The target was a methylated-DNA--[protein]-cysteine S-methyltransferase from unclassified Candidatus Aminicenantes, or possibly one domain of it. Enzymes of this family repair alkylated DNA.

Target sequence: MARPRLIFTTISFSQGLLLLIKSGSLIKEIKYLASEKDLFSYLAQLEQKYSPKPIRDEISFKEEKDLFHRYFKGQPVNFNHLPLDFSQGTLFQVKVWQEAQNIPYGRTVTYKELAQRINHSGYRSIGQALGQNPFLIVVPCHRVLSSNGRLGGFSAGLSLKKYLLALEGVRL

Starting binder, a 63-residue minibinder: DDDEELLEAVERFAEAIEIYREFLELAEEARESGDEKAYEKVMWYLSIVEDLIREYFERIASF

This is the structural model for those sequences.
């Protein structure tokens, strides 16, 4: 049977745009795009990948837009009730992403601490899993730092990682 | 703060307007060439950027 048609919305903020994509009631992706030009480039990829092409639907994202609006104003927001489509991830990736969701707003952990929380010895594999995070901010990989106080990696770019940490009151 | 939010909305509005003009040119080119598939595709993009323009305008107007 055909899957539900994809729906999407965008949320603008000072650093660019978030593109939110749902399939049915589940969030399939939350992607950072630095500009409207990047948005339309990405939408072109989605149009080629999906038939029928995704539909913009603002009503279906009202809760997410309200939450992100408050978040970008610097308010503490808990996103953990939002239903995520983890089916794209490996068992290991999902374990890492779900444990990252336990890092509170305004707090950070190191890759080592995250590895310990899931009883895993490899820090590189943790970083690789976080780099594949399809749910920006909601799975808060920006809250995971290297042990020497450096930012480490971030799939959406270190400038955005610094912005999100500063927004949450984290000083590096 | 409100000044940064207003500036960001104005900048996004201006970029969206420029993109809208680019898509209007592409729509005219598709119409002149008779390429119905290209025209439909550009109209899809136009509908999206038009909604962004409306969103940014409403934000600017709220200040």
């Amino acid at each position: 049977m055909a899957r539900p048609r994809l729906i999407f919305t965008t949320i603008s903020f000072s650093q660019g745009l978030l593109l939110l994509i749902k399939s049915g009631s589940l969030i399939k992706e939350i992607k950072y795009l630095a500009s409207e030009k990047d948005l339309f480039s990405y939408l072109a990829q989605l149009e080629q990948k999906y038939s029928p092409k995704p539909i913009r639907d603002e009503i279906s994202f009202k809760e997410e837009k309200d939450l992100f609006h408050r978040y970008f104003k610097g308010q503490p927001v808990n996103f953990n009730h939002l239903p995520l489509d983890f089916s794209q991830g490996t068992l290991f990736q999902v374990k890492v992403w779900q444990e990252a969701q336990n890092i509170p707003y305004g707090r950070t952990v190191t890759y080592k601490e995250l590895a310990q929380r899931i009883n895993h010895s490899g820090y590189r594999s943790i970083g690789q899993a976080l780099g594949q995070n399809p749910f920006l901010i909601v799975v808060p990989c920006h809250r995971v730092l290297s042990s020497n106080g450096r930012l480490g990696g971030f799939s959406a770019g270190l400038s955005l990682k610094k912005y999100l940490l500063a927004l949450e009151g984290v000083r590096l | 703060d409100d000044d940064e939010e207003l500036l960001e909305a104005v900048e996004r509005f201006a970029e969206a307007i420029e993109i809208y003009r680019e898509f209007l040119e592409l729509a005219e080119e598709a119409r002149e060439s008779g390429d119905e598939k290209a025209y439909e595709k550009v109209m899809w993009y136009l509908s999206i950027v038009e909604d962004l323009i409306r969103e940014y305008f409403e934000r600017i107007a709220s200040f």

The site combined a hydrophobic patch (the target's Phe8, Phe40 and Leu43), a loop around Ser12 to Gly16, and charged residues including Glu36, Glu47 and Arg56. The binder faced it with two helices. All structures and effects on binding here were computed by a structure prediction model, not measured.

## Trial 1: S47D and R59M

The predicted effect of S47D with R59M on binding was neutral. On helix 2, Met59 gave up arginine's hydrogen bond to the target's Ser12, and Asp47 found no lasting partner. The binder's Glu55 gained a salt bridge to the target's Arg56, perhaps compensating. The starting design remained the current lead.

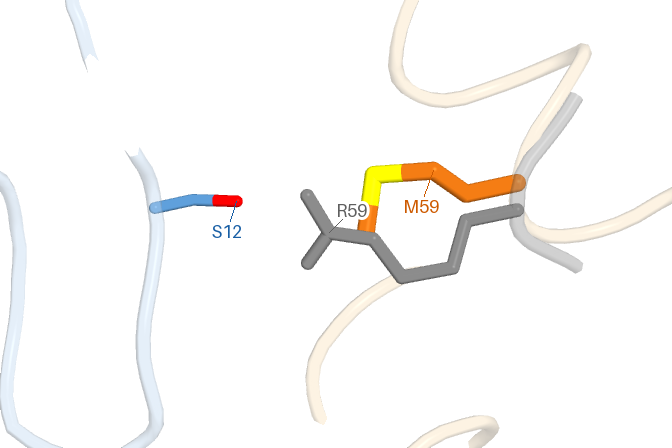
R59M beside the target's Ser12, with the old side chain gray, the new one orange and target residues blue. In every panel, a dashed line is a polar contact in that particular model; a bond that most other predictions lack is treated as absent in the text.

## Trial 2: E8R and L52N

The model suggested that E8R with L52N left affinity lower than before. Glu8 had rested against the target's Ser14, and Leu52 against its Phe40. The variant could not be placed reliably, though polar asparagine would plausibly suit that aromatic ring less than leucine did. Both mutations were dropped.

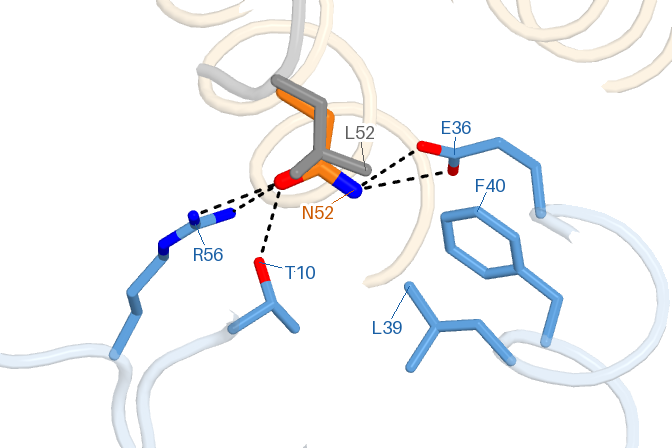
L52N near the target's Glu36, Leu39 and Phe40.

## Trial 3: R12H and S47P

For R12H with S47P, predicted binding was flat. On helix 1, His12 replaced arginine's salt bridge to the target's Glu36 with a hydrogen bond, apparently a fair exchange. Pro47, like the serine before it, only grazed the target's Arg56. Neither was kept.

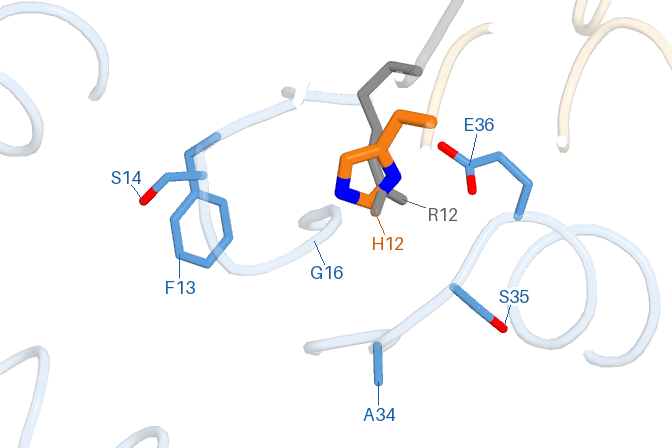
R12H near the target's Phe13, Gly16 and Glu36.

## Trial 4: R12N and I48Y

The R12N and I48Y changes were predicted to hurt binding badly. Arg12 had paired with the target's Glu36, while Ile48 had nestled among its Phe8, Phe40 and Leu43. No trustworthy arrangement emerged, but asparagine lacked the charge and tyrosine may have crowded the patch. The current lead stood.

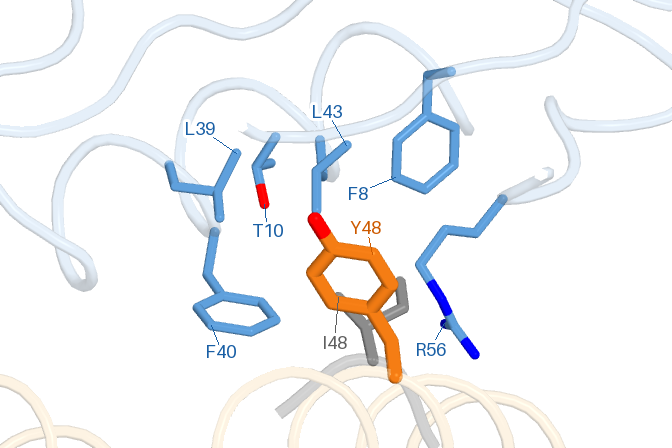
I48Y, laid onto the earlier design's pose, with the target's Phe8, Phe40 and Leu43.

## Trial 5: R12H and K37R

The computed effect of R12H with K37R was strongly favorable. This time His12 settled against the target's Ser12, Gly16, Leu17 and Glu36, hydrogen bonding to Glu36 and the backbone of Phe13 and Gly16. Its compact ring, able to donate and accept hydrogen bonds, seemed to suit this loop.

Arg37, on helix 2, made no persistent contact, like the lysine it replaced. Yet R12H had been neutral alongside S47P, so histidine alone could not take the credit. The pair became the current lead.

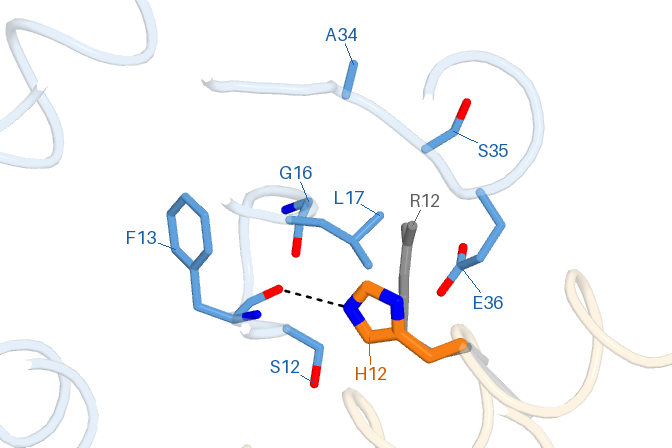
R12H with the target's Ser12, Phe13, Gly16, Leu17 and Glu36.

## Trial 6: E5H, E15Y, Y45F and Y56R

The model suggested that E5H, E15Y, Y45F and Y56R together left affinity far lower. Glu15 had hydrogen bonded to the target's backbone at Glu36 and Lys37, and Tyr56 to its Glu36. Tyr45 had touched the target's Phe40 and Ala44, while Glu5 skimmed its Lys73. With the new placement uncertain, no single cause could be assigned. All were discarded.

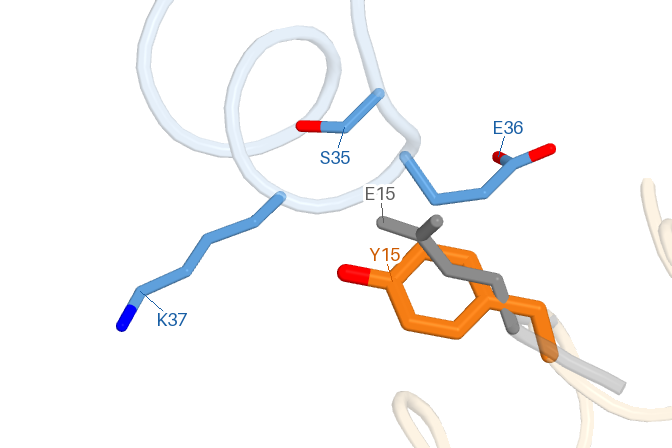
E15Y beside the target's Ser35, Glu36 and Lys37.

## Trial 7: H12L and W44Q

For H12L with W44Q, predicted binding was sharply down. Leucine could not supply histidine's side-chain hydrogen bonds. Glutamine lacked the broad ring that Trp44 had spread across the target's Leu43, Glu47, Lys53 and Pro54. Either loss might explain the result, although the variant's position was unresolved. Neither mutation was retained.

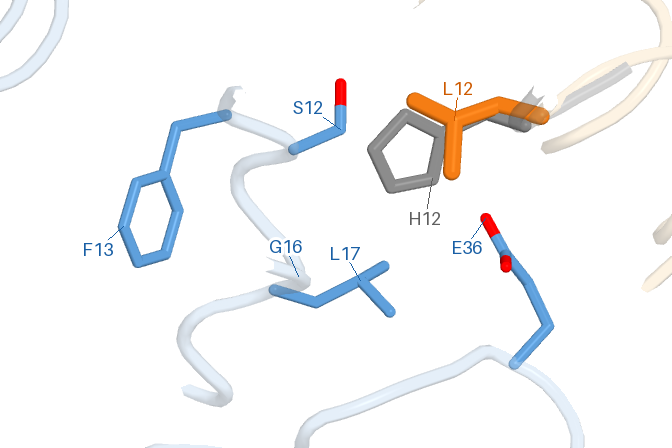
H12L, laid onto the earlier design's pose, with the target's Phe13, Gly16 and Glu36.

## Trial 8: E15R and E40Q

The E15R and E40Q changes were expected to hurt binding greatly. Arg15 turned a like-charge encounter with the target's Glu36 into a salt bridge, but lost glutamate's backbone hydrogen bonds. Gln40 gave up a faint contact with the target's Lys53. The binder's His12 also left the target's Leu17, and its Trp44 left Leu43. These losses apparently outweighed the charge pairing, and the current lead stayed.

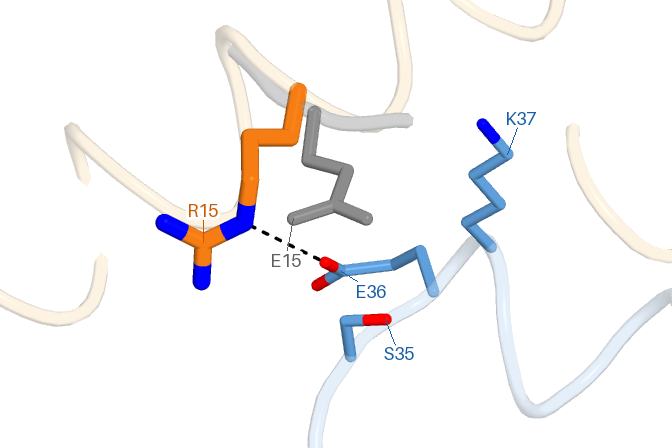
E15R with the target's Ser35, Glu36 and Lys37.

## Trial 9: I19L and Y45F

The predicted effect of I19L with Y45F was favorable. Leu19, on helix 1, kept isoleucine's contacts with the target's Glu36, Lys37 and Phe40. Phe45, on helix 2, still lay against the target's Phe40 and Ala44. Unchanged partners did not explain the gain, though shedding a hydroxyl may have suited this nonpolar surface. Both entered the current lead.

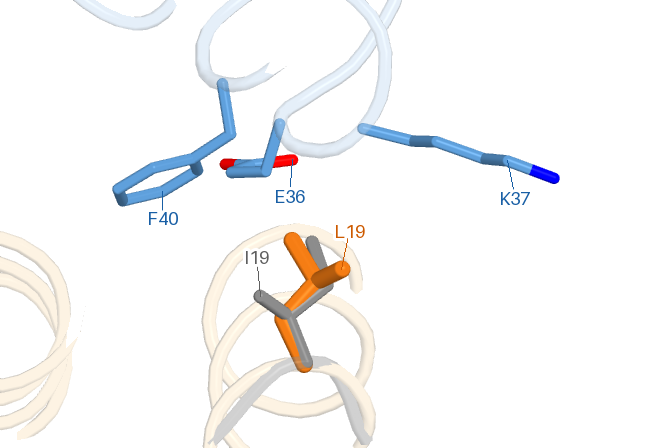
I19L against the target's Glu36, Lys37 and Phe40.

## Trial 10: A14I and D51G

The model suggested that A14I with D51G left affinity much lower. Position 14 stayed clear of the target, while Gly51 lost aspartate's salt bridge to the target's Arg56. The binder's Leu52 gained neighbors, but its Glu8 and His12 lost contacts with the target's Ser12 to Ser14 stretch, hinting at a shifted fit. The pair was rejected.

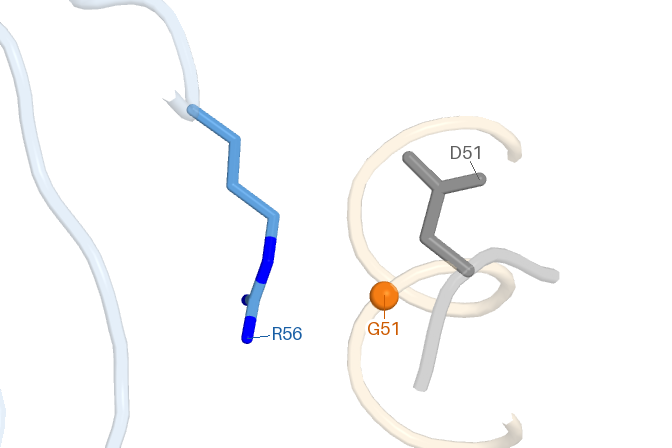
D51G beside the target's Arg56.

## Trial 11: A27L, K41L, M43D and D51G

For A27L, K41L, M43D and D51G together, predicted binding was up. Leu41 lay against the target's Glu47, as lysine had, and positions 27 and 43 remained off the interface. Gly51 again gave up the bridge to the target's Arg56, so that bridge was dispensable in this combination. The contacts offered no explanation for the improvement. All were carried into the current lead.

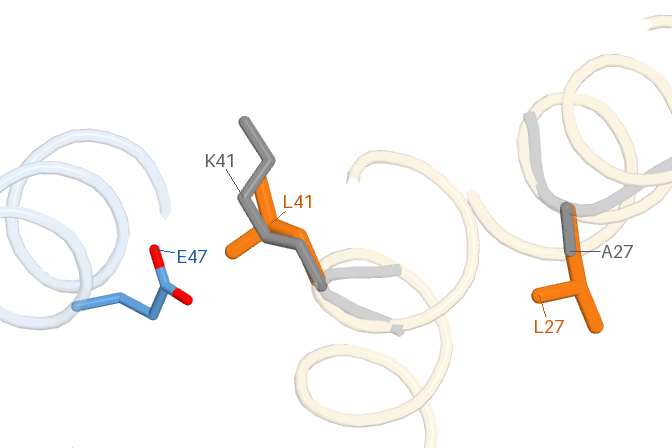
K41L and A27L, with the target's Glu47.

## Trial 12: E8Y and H12T

The E8Y and H12T changes were predicted to hurt binding severely. Tyr8 kept glutamate's contacts with the target's Phe13 and Ser14 and took over histidine's hydrogen bonds to the Phe13 and Gly16 backbone. Short Thr12, however, only brushed the target's Glu36. Supplying those bonds from elsewhere seemingly could not replace the histidine's fit. Both were dropped.

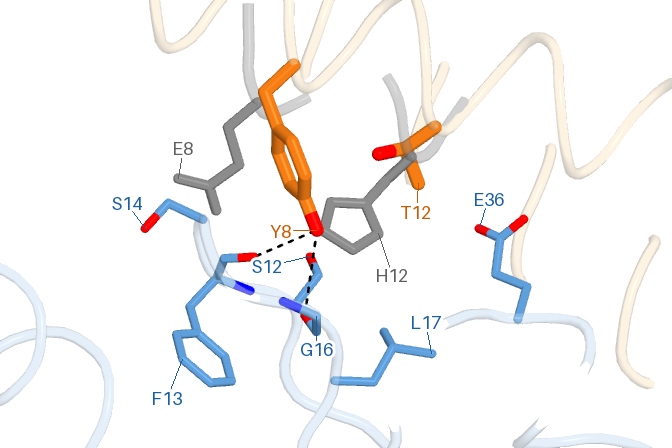
E8Y and H12T with the target's Phe13, Ser14, Gly16 and Glu36.

## Trial 13: E5P and L41Y

The computed effect of E5P with L41Y was strongly detrimental. In the current lead, Glu5 formed a salt bridge with the target's Lys73, and Leu41 touched its Glu47. Proline removed that charge, and tyrosine may have been too bulky, but the model found no dependable binding mode. Neither was kept.

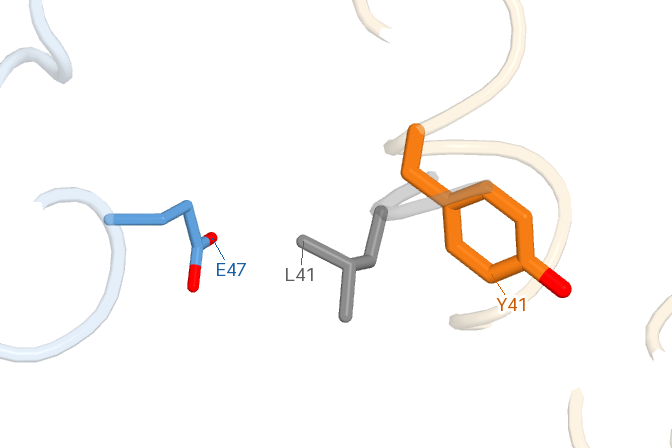
L41Y, laid onto the earlier design's pose, beside the target's Glu47.

## Trial 14: F23Y and R37H

The model suggested that F23Y with R37H left affinity far lower. Phe23 had leaned on the target's Phe40, and Arg37 by now formed a salt bridge with its Glu47. Tyrosine added polarity beside the patch, while histidine was shorter and largely uncharged. Placement was doubtful, so both explanations remained guesses. The current lead held.

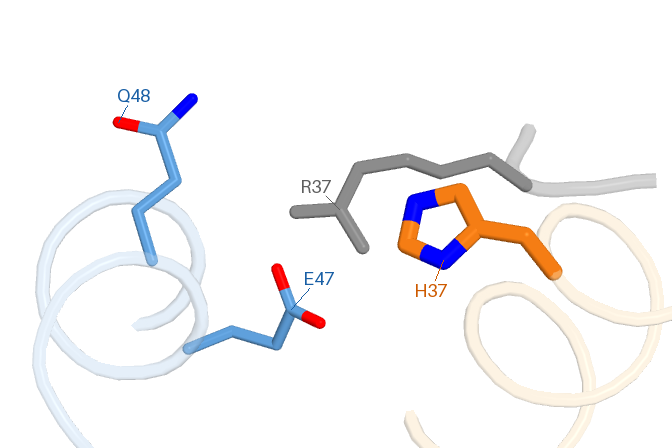
R37H near the target's Glu47 and Gln48.

## Trial 15: R37S and L52Y

For R37S with L52Y, predicted binding was steeply down. Serine could not reproduce arginine's bridge to the target's Glu47, and tyrosine may have overfilled leucine's place beside its Phe40. The new contacts could not be established. Both mutations were discarded.

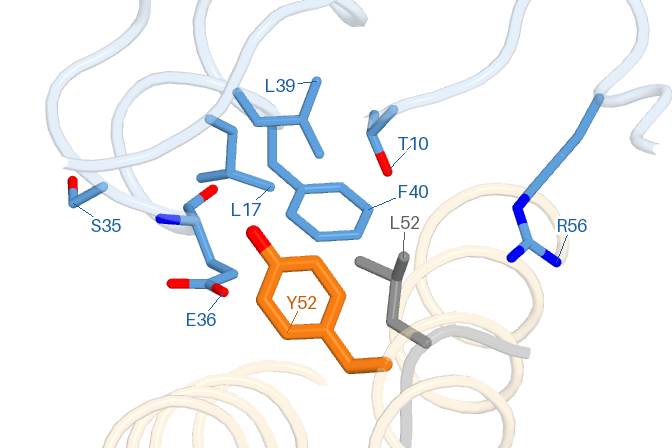
L52Y, laid onto the earlier design's pose, near the target's Leu17, Leu39 and Phe40.

## Trial 16: E8R and R37K

The E8R and R37K changes were expected to hurt binding considerably. Arg8 lost glutamate's contact with the target's Phe13 and scarcely reached Ser14. Lys37, though still positive, made no stable bridge to the target's Glu47. The binder's His12 also lost part of its hold on the loop, which new contacts from Leu52 and Glu55 apparently did not offset. The pair was set aside.

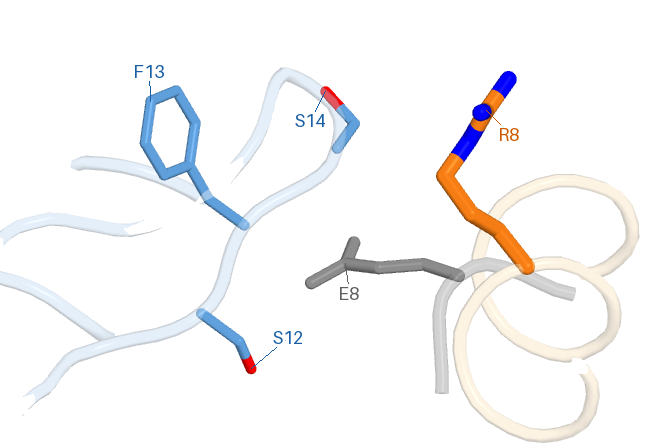
E8R with the target's Ser12, Phe13 and Ser14.

## What the target favored

The best design came from trial 11 and carried R12H, I19L, A27L, K37R, K41L, M43D, Y45F and D51G. Its interface was modelled confidently, and its predicted binding far exceeded that of the start.

Final binder: DDDEELLEAVEHFAEAIELYREFLELLEEARESGDERAYELVDWFLSIVEGLIREYFERIASF

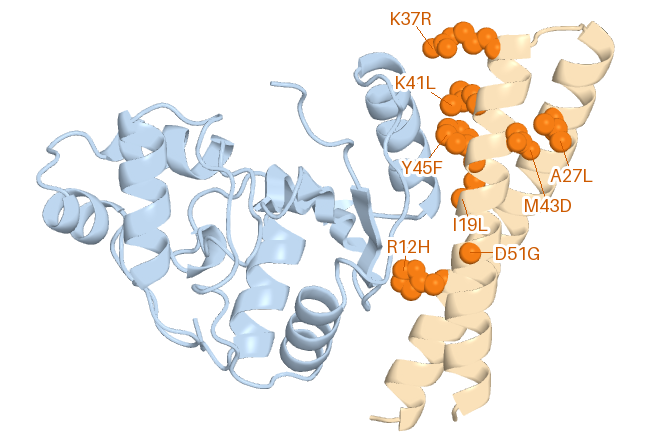
The final complex, with the target pale blue, the binder pale orange and side chains that differ from the start as orange spheres.

The predictions favored a nonpolar cluster around the target's Phe40, supplied by the binder's Leu19, Phe23, Phe45, Ile48, Val49 and Leu52, with the broad ring of Trp44 alongside. At the target's loop and Glu36, they favored hydrogen-bonding rings, as in His12 and Tyr56, with glutamates retained at binder positions 8 and 15. Around the rim, the binder's Arg37 paired with the target's Glu47, Glu5 with Lys73, and Glu55 with Arg56 and Lys65.

Because mutations always came in groups, the warnings were tentative. The predictions argued against tyrosine at binder positions 23, 41, 48 or 52, asparagine at 52, and arginine at 8 or 15. They also disfavored replacing Trp44, Arg37 or His12, especially where the binder's fit against the loop was loosened.